# Designing a minibinder against a bacterial isomerase

The target is 2-hydroxychromene-2-carboxylate isomerase from Rubrobacter marinus.

Target sequence: MKRMEFYYDLVSPYSYLAYGEAGRVAGEAGAEVVLRPVLLGALHKAAGIKAPIETPAKGRYQARDIRRWAGRYGLPMRFPEPFPFRTLKTMRAAVWCAGRGSLEAFTREAFALFWEEDGAPKGLEASDEDGPLREVARRVGLDPRS

Starting binder, the first template: QKIDLPGFSYEGGTARVFALPGFGPSPEIFAKLELAKALLKNPNISKEEAEKILEKFAKKYKKEQEEYEKELNQ

A model of the two together, with the target as the first chain:
Amino acid sequence: MKRMEFYYDLVSPYSYLAYGEAGRVAGEAGAEVVLRPVLLGALHKAAGIKAPIETPAKGRYQARDIRRWAGRYGLPMRFPEPFPFRTLKTMRAAVWCAGRGSLEAFTREAFALFWEEDGAPKGLEASDEDGPLREVARRVGLDPRS
Amino acid sequence: QKIDLPGFSYEGGTARVFALPGFGPSPEIFAKLELAKALLKNPNISKEEAEKILEKFAKKYKKEQEEYEKELNQ
């Protein structure tokens, strides 16, 4: 089976933009989409490339570019504030889902909550992820403790 | 055929696309998706041809974005 592996982080606006197009493009090529949630250490091993760090200044420049692209493709977007927000717990949960067949639904609901509904974590503390993560888990029928 | 490019790789019927910060502006991300489609349809594309395809689509998407912005500013 032909495959497109899509590497993403829920804090990345470019992941949100490309997520829907990846499915369409893979379908046109007769390929399966395989979602690959990113942890920074795993990215260095898999790609051999250092991921840049999200910062408030980068976020301001990216927000202008991303709003133009979202408008062009008709994607709803509520750019999260504050930005960046923490996704480490959420991405670990995504990795857990990958072993259990729920990753596609988890990713869809997380992108919707974080980028379309202004429901992203509101800070950089680990506890700031707890509410949003529980909501995503609830939407997809998973035990939030898992 | 094995192809490795910044934020993209292809090997054995699998295209890997990295939609992460620092892997280029919006036109390059969409261009990588087009490159993935091209390689999945025709795995005999050389690395040099893949680089040309990526550059072509990145330029195409950049031009289309600039034209769209001009139309909005009429």

Every structure and binding effect described here is computed, not measured.

1. Is methionine in place of binder Ala15, with asparagine in place of Leu20, positive, negative or null for affinity? Prediction: Negative, most likely. Met15 adds contact with target Met4, but the polar Asn20 gives up leucine's packing against target Tyr8 and Val38. That hydrophobic loss may matter, though either substitution could be responsible. The template stays.

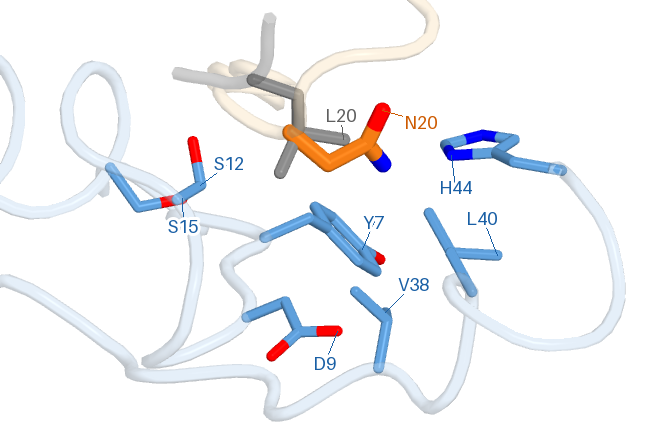
Asparagine (orange) in place of Leu20 (gray), with target residues including Ser12, Ser15 and Val38 in blue. The close-ups each come from a single predicted structure, whose polar contacts are dashed; the text goes by what most predictions agree on, which may be fewer bonds.

2. With serine in place of Ala15 and tyrosine in place of Arg16, does the binder hold the target more or less avidly? Prediction: Less avidly, it seems. On this binder strand, position 15 loses its backbone hydrogen bonds to target Arg3 and Glu5, and position 16 its salt bridge to Glu5. Tyr16's new backbone bond to that glutamate apparently cannot compensate. Neither substitution is kept.

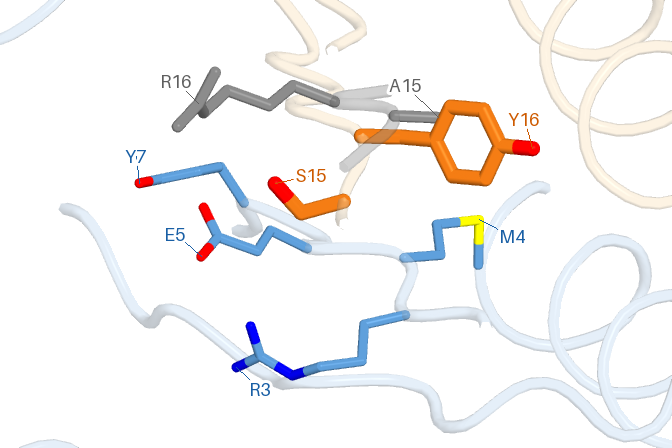
Serine in place of Ala15 and tyrosine in place of Arg16, beside target Arg3, Met4, Glu5 and Tyr7.

3. Is there any binding benefit from glutamate in place of binder Lys37 and isoleucine in place of Leu40? Prediction: None; the pair is an expected liability and is dropped. In the binder's first helix, a salt bridge to target Glu28 gives way to neighboring negative charges, which probably repel. Position 40 also loses its backbone hydrogen bond to target Lys2.

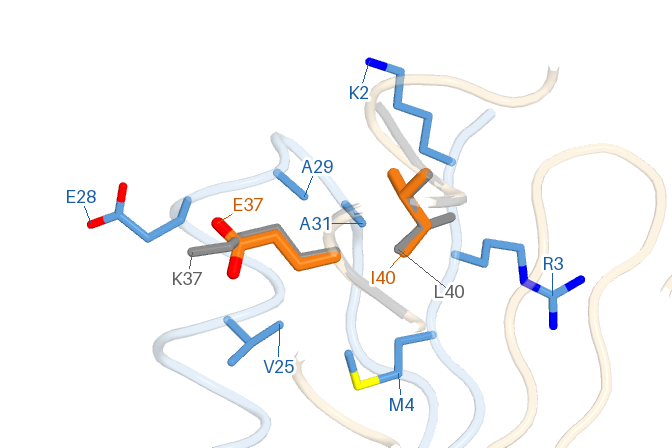
Glutamate in place of Lys37 and isoleucine in place of Leu40, near target Lys2, Glu28 and Ala29.

4. How would you rate leucine in place of binder Ala15, with serine in place of Leu40, for affinity? Prediction: Null, most likely. Leu15 keeps the backbone bonds and reaches target Met1 and Met4, while the small Ser40 loses leucine's hold on target Lys2 and Ala29. Gain and loss may cancel. The template stands.

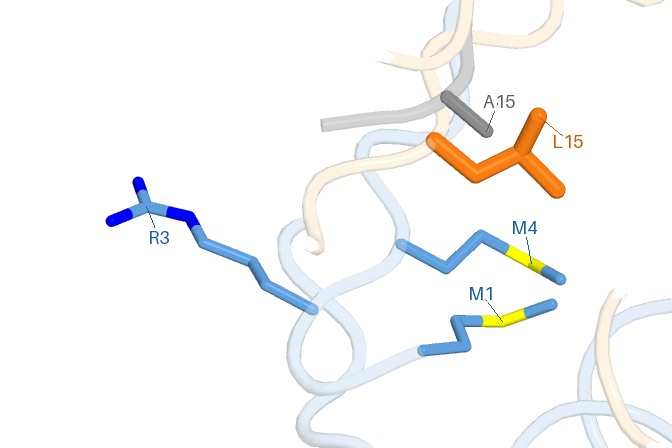
Leucine in place of Ala15, with target Met1, Arg3 and Met4.

5. Does leucine in place of binder Tyr61 make binding tighter or looser? Prediction: Apparently neither, so tyrosine stays. This second-helix position trades packing against target Trp69 for a backbone hydrogen bond to target Arg72. Other binder residues also cover that tryptophan, perhaps making the ring dispensable.

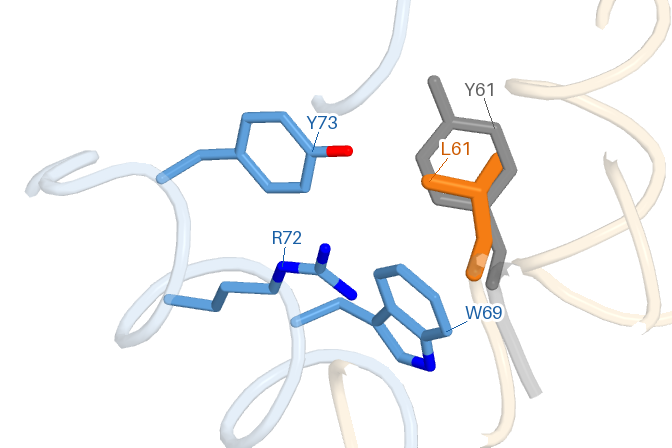
Leucine in place of Tyr61, near target Trp69, Arg72 and Tyr73.

6. Does binding gain from isoleucine in place of binder Ala15? Prediction: No, it is expected to suffer, and alanine stays. The backbone bonds to target Arg3 and Glu5 persist, and isoleucine adds contact with target Met4. The contacts do not explain the setback.

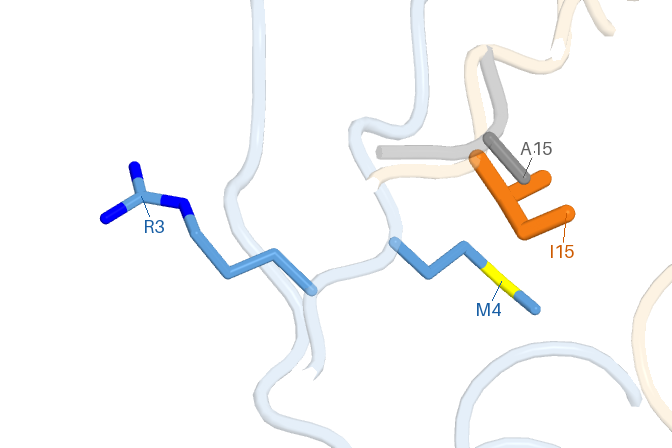
Isoleucine in place of Ala15, beside target Arg3 and Met4.

7. Is phenylalanine in place of binder Ala19, with threonine in place of Pro21, positive, negative or null? Prediction: Probably null for affinity. In the loop after the strand, Phe19 adds packing against target Ser15 and Ala18, while Thr21 only grazes the surface where proline rests against target Ser12 and Glu54. These effects may offset each other, and neither substitution is adopted.

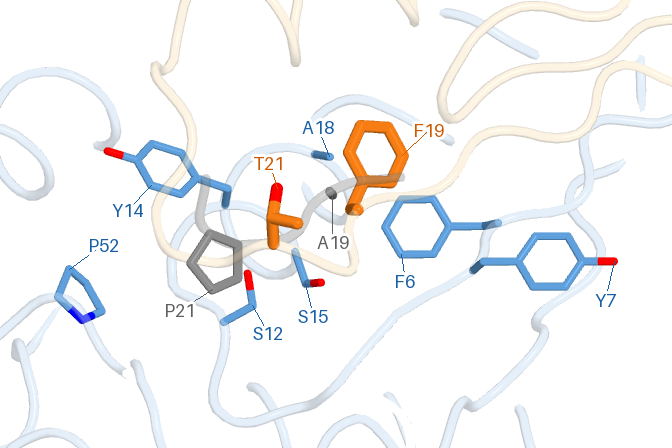
Phenylalanine in place of Ala19 and threonine in place of Pro21, among target Phe6, Ser12, Ser15 and Ala18.

8. With tyrosine in place of Phe18, does the binder bind more or less avidly? Prediction: Binding looks unchanged, and the template stays. Either ring lies against target Tyr7 from the binder strand, so the added hydroxyl seems to contribute little.

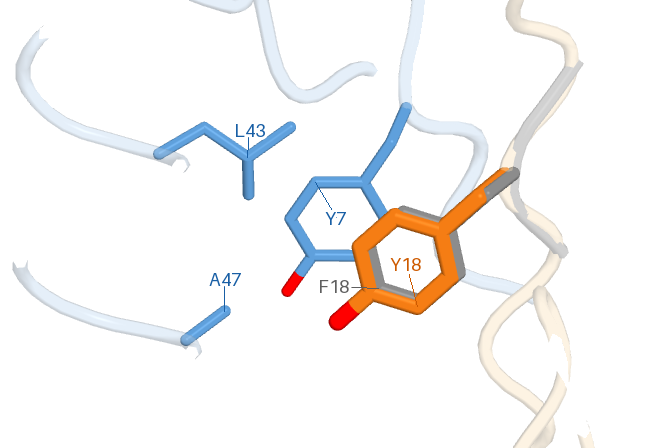
Tyrosine in place of Phe18, with target Tyr7, Leu43 and Ala47.

9. Any benefit from tryptophan in place of binder Phe18 and glutamine in place of Glu34? Prediction: Yes, a computed gain in binding. The larger ring keeps target Tyr7 and reaches target Val38. Gln34, in the first helix, only brushes the target but removes a negative charge near its Glu21. Either effect could help, and both substitutions enter the template.

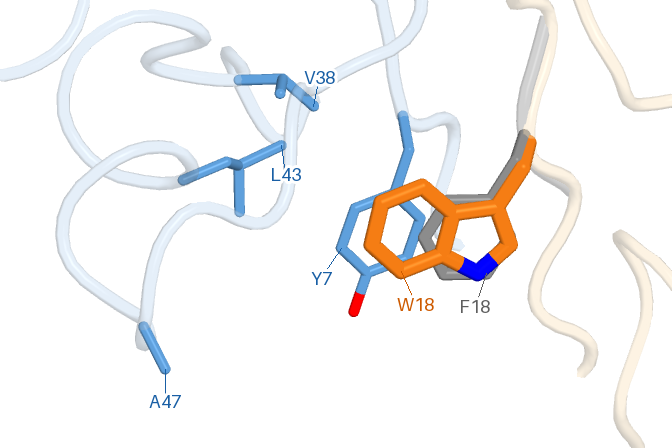
Tryptophan in place of Phe18, with target Tyr7, Val38 and Leu43.

10. How does histidine in place of binder Arg16 rate for affinity? Prediction: Null, most likely. The salt bridge to target Glu5 disappears, but histidine hydrogen-bonds to target Glu5 and Tyr7 while still lying against both, plausibly an even exchange. Arginine stays.

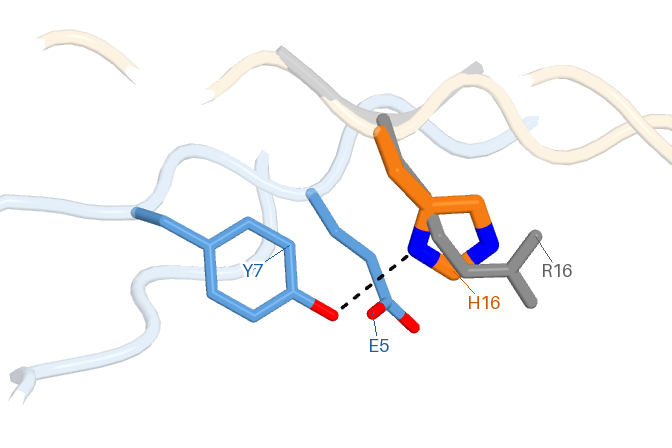
Histidine in place of Arg16, beside target Glu5 and Tyr7.

11. Is binding more or less avid with proline in place of binder Ser26? Prediction: More avid, it seems. Serine touches target Trp69, whereas proline also meets target Tyr14 and Leu17. Its nonpolar ring likely suits this hydrophobic patch, and proline often fits well at the start of a helix, as here. Pro26 joins the template.

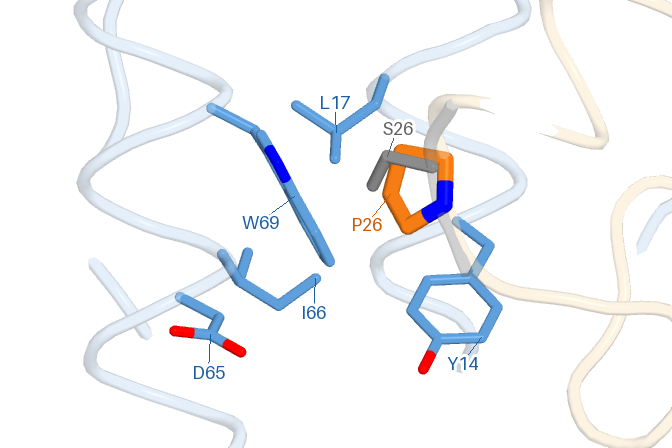
Proline in place of Ser26, among target Tyr14, Leu17 and Trp69.

12. Does tyrosine in place of binder Ile29 bring any binding benefit? Prediction: None; it is a modelled liability. Both side chains meet target Tyr14 from the first helix, but binder Pro26 now loses target Leu17. The bulkier ring may disturb the neighboring fit. Isoleucine stays.

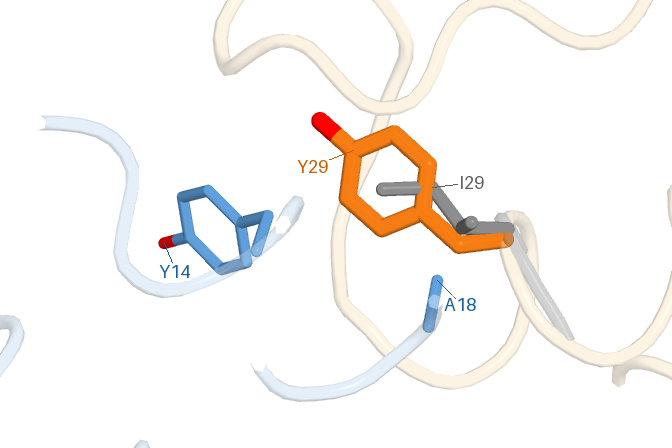
Tyrosine in place of Ile29, beside target Tyr14 and Ala18.

13. Would you call alanine in place of binder Pro27, with methionine in place of Phe30, positive, negative or null? Prediction: Most likely null for affinity. Ala27 still touches target Trp69, and Met30 preserves contact with target Leu17, Ala18, Glu21 and Tyr73. A flexible hydrophobic chain can apparently stand in for the ring. The template is unchanged.

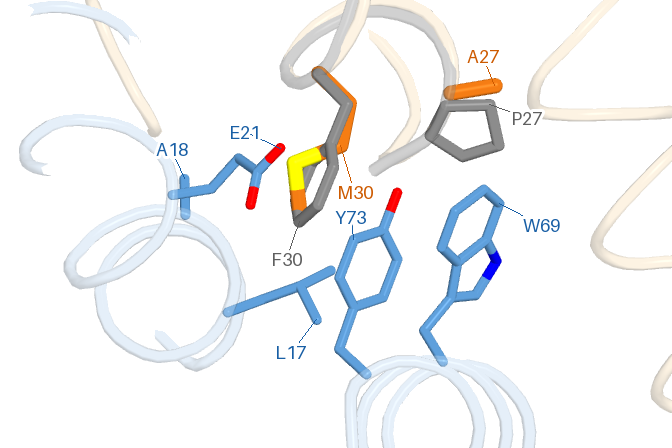
Alanine in place of Pro27 and methionine in place of Phe30, near target Leu17, Trp69 and Tyr73.

14. With alanine in place of Pro27 and glutamate in place of Lys41, does the binder hold on more or less avidly? Prediction: More avidly, it appears, and both are carried forward. The positions keep their respective target partners, Trp69 and Ala29, and binder Lys37 adds packing against target Glu28, while binder Leu40 and Gln65 lose hydrogen bonds. The contacts offer no clear explanation. Trial 13 hints that Glu41 matters, but does not isolate it.

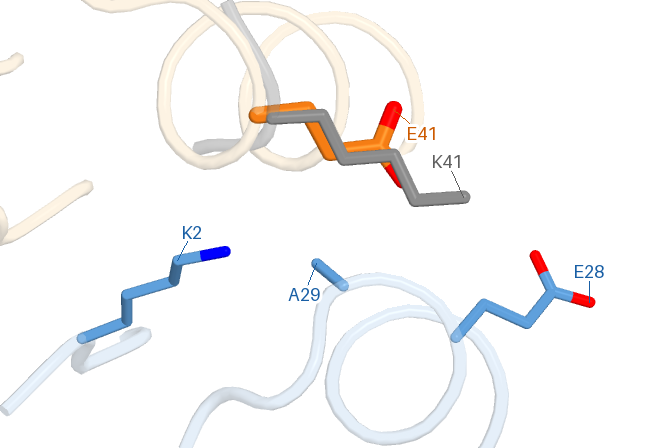
Glutamate in place of Lys41, near target Lys2, Glu28 and Ala29.

15. Is anything gained from asparagine in place of binder Leu33 and glutamate in place of Tyr61? Prediction: No, computed binding weakens. Asn33 hydrogen-bonds to the backbone of target Ala18 but loses leucine's packing against target Glu21 and Val25. Glu61 gains a salt bridge to target Arg72 and a hydrogen bond to target Tyr73. Putting a polar group on the first helix's hydrophobic face may outweigh those bonds. Both are discarded.

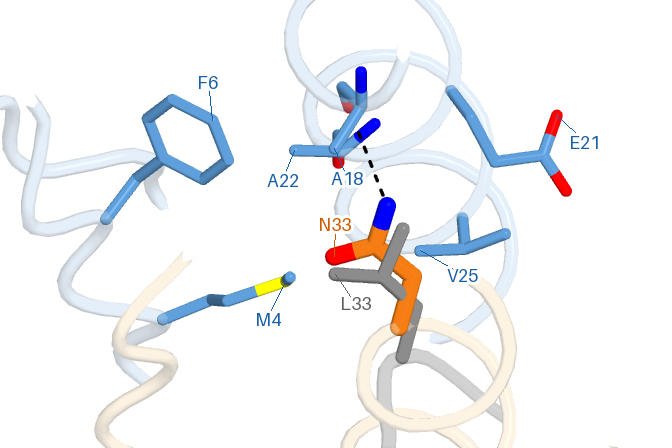
Asparagine in place of Leu33, among target Met4, Ala18, Ala22 and Val25.

16. Is glycine in place of binder Ala15 positive, negative or null for affinity? Prediction: Probably null. The bonds to target Arg3 and Glu5 use only the backbone and survive without the methyl group. The template keeps alanine.

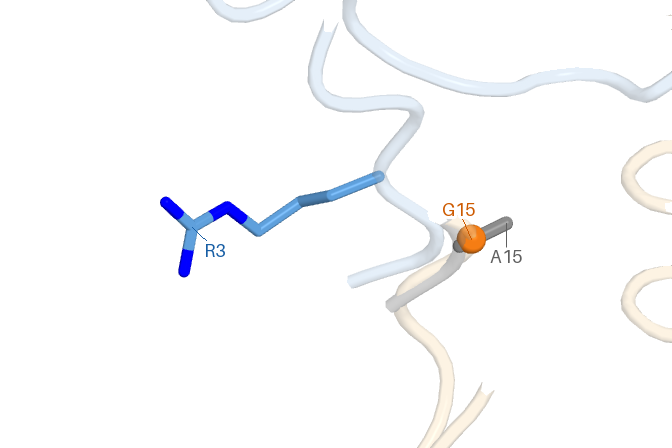
Glycine in place of Ala15, beside target Arg3.

17. Does phenylalanine in place of binder Leu40 make binding more or less avid? Prediction: Apparently neither. The ring retains target Lys2 and Ala29 and adds target Arg3, Met4 and Ala31, while binder Glu41 loses touch with target Ala29. Wider contact brings no computed advantage, so leucine stays.

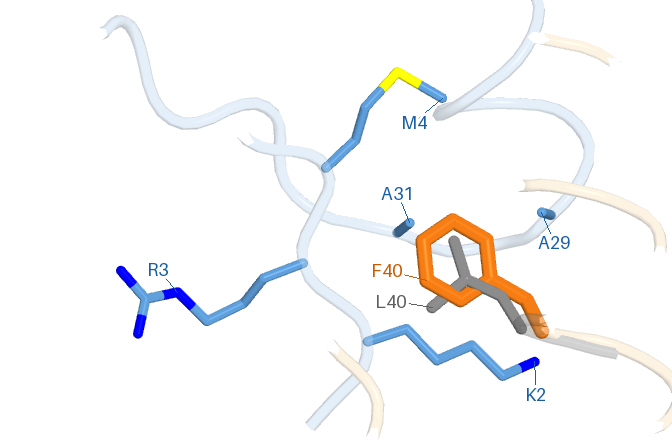
Phenylalanine in place of Leu40, among target Lys2, Met4, Ala29 and Ala31.

The best design is the template from trial 14, which carries Trp18, Pro26, Ala27, Gln34 and Glu41. It is predicted to bind far better than the starting binder, and its interface is modelled with confidence.

Final sequence: QKIDLPGFSYEGGTARVWALPGFGPPAEIFAKLQLAKALLENPNISKEEAEKILEKFAKKYKKEQEEYEKELNQ

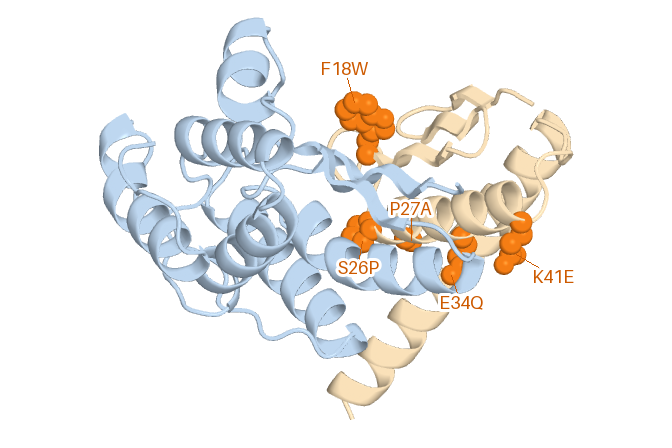
The final complex, with the target pale blue, the binder pale orange and the substituted side chains as orange spheres.

The predictions favor a binder whose residues 13 to 19 pair, backbone to backbone, with the target strand from Arg3 to Tyr7. Alanine or glycine suffices at binder position 15, and arginine or histidine at 16 engages target Glu5. Binder position 18 suits an aromatic ring against target Tyr7, with tryptophan favored when accompanied by Gln34, and position 20 appears to suit leucine.

Along the binder's first helix, they favor a nonpolar face. Proline at 26, against target Tyr14, Leu17 and Trp69, is the only gain traced to a single substitution. Binder Ile29, Phe30 and Leu33 continue that face, Lys37 pairs with target Glu28, and binder Ala27 and Glu41 help as a pair. The second helix rests against target Arg68, Trp69 and Arg72.

The predictions disfavor isoleucine at binder position 15 and tyrosine at 29. Less certainly, since the evidence comes from paired substitutions, they argue against disturbing the strand pairing, placing asparagine at 20 or 33, or setting a negative charge at 37 beside target Glu28.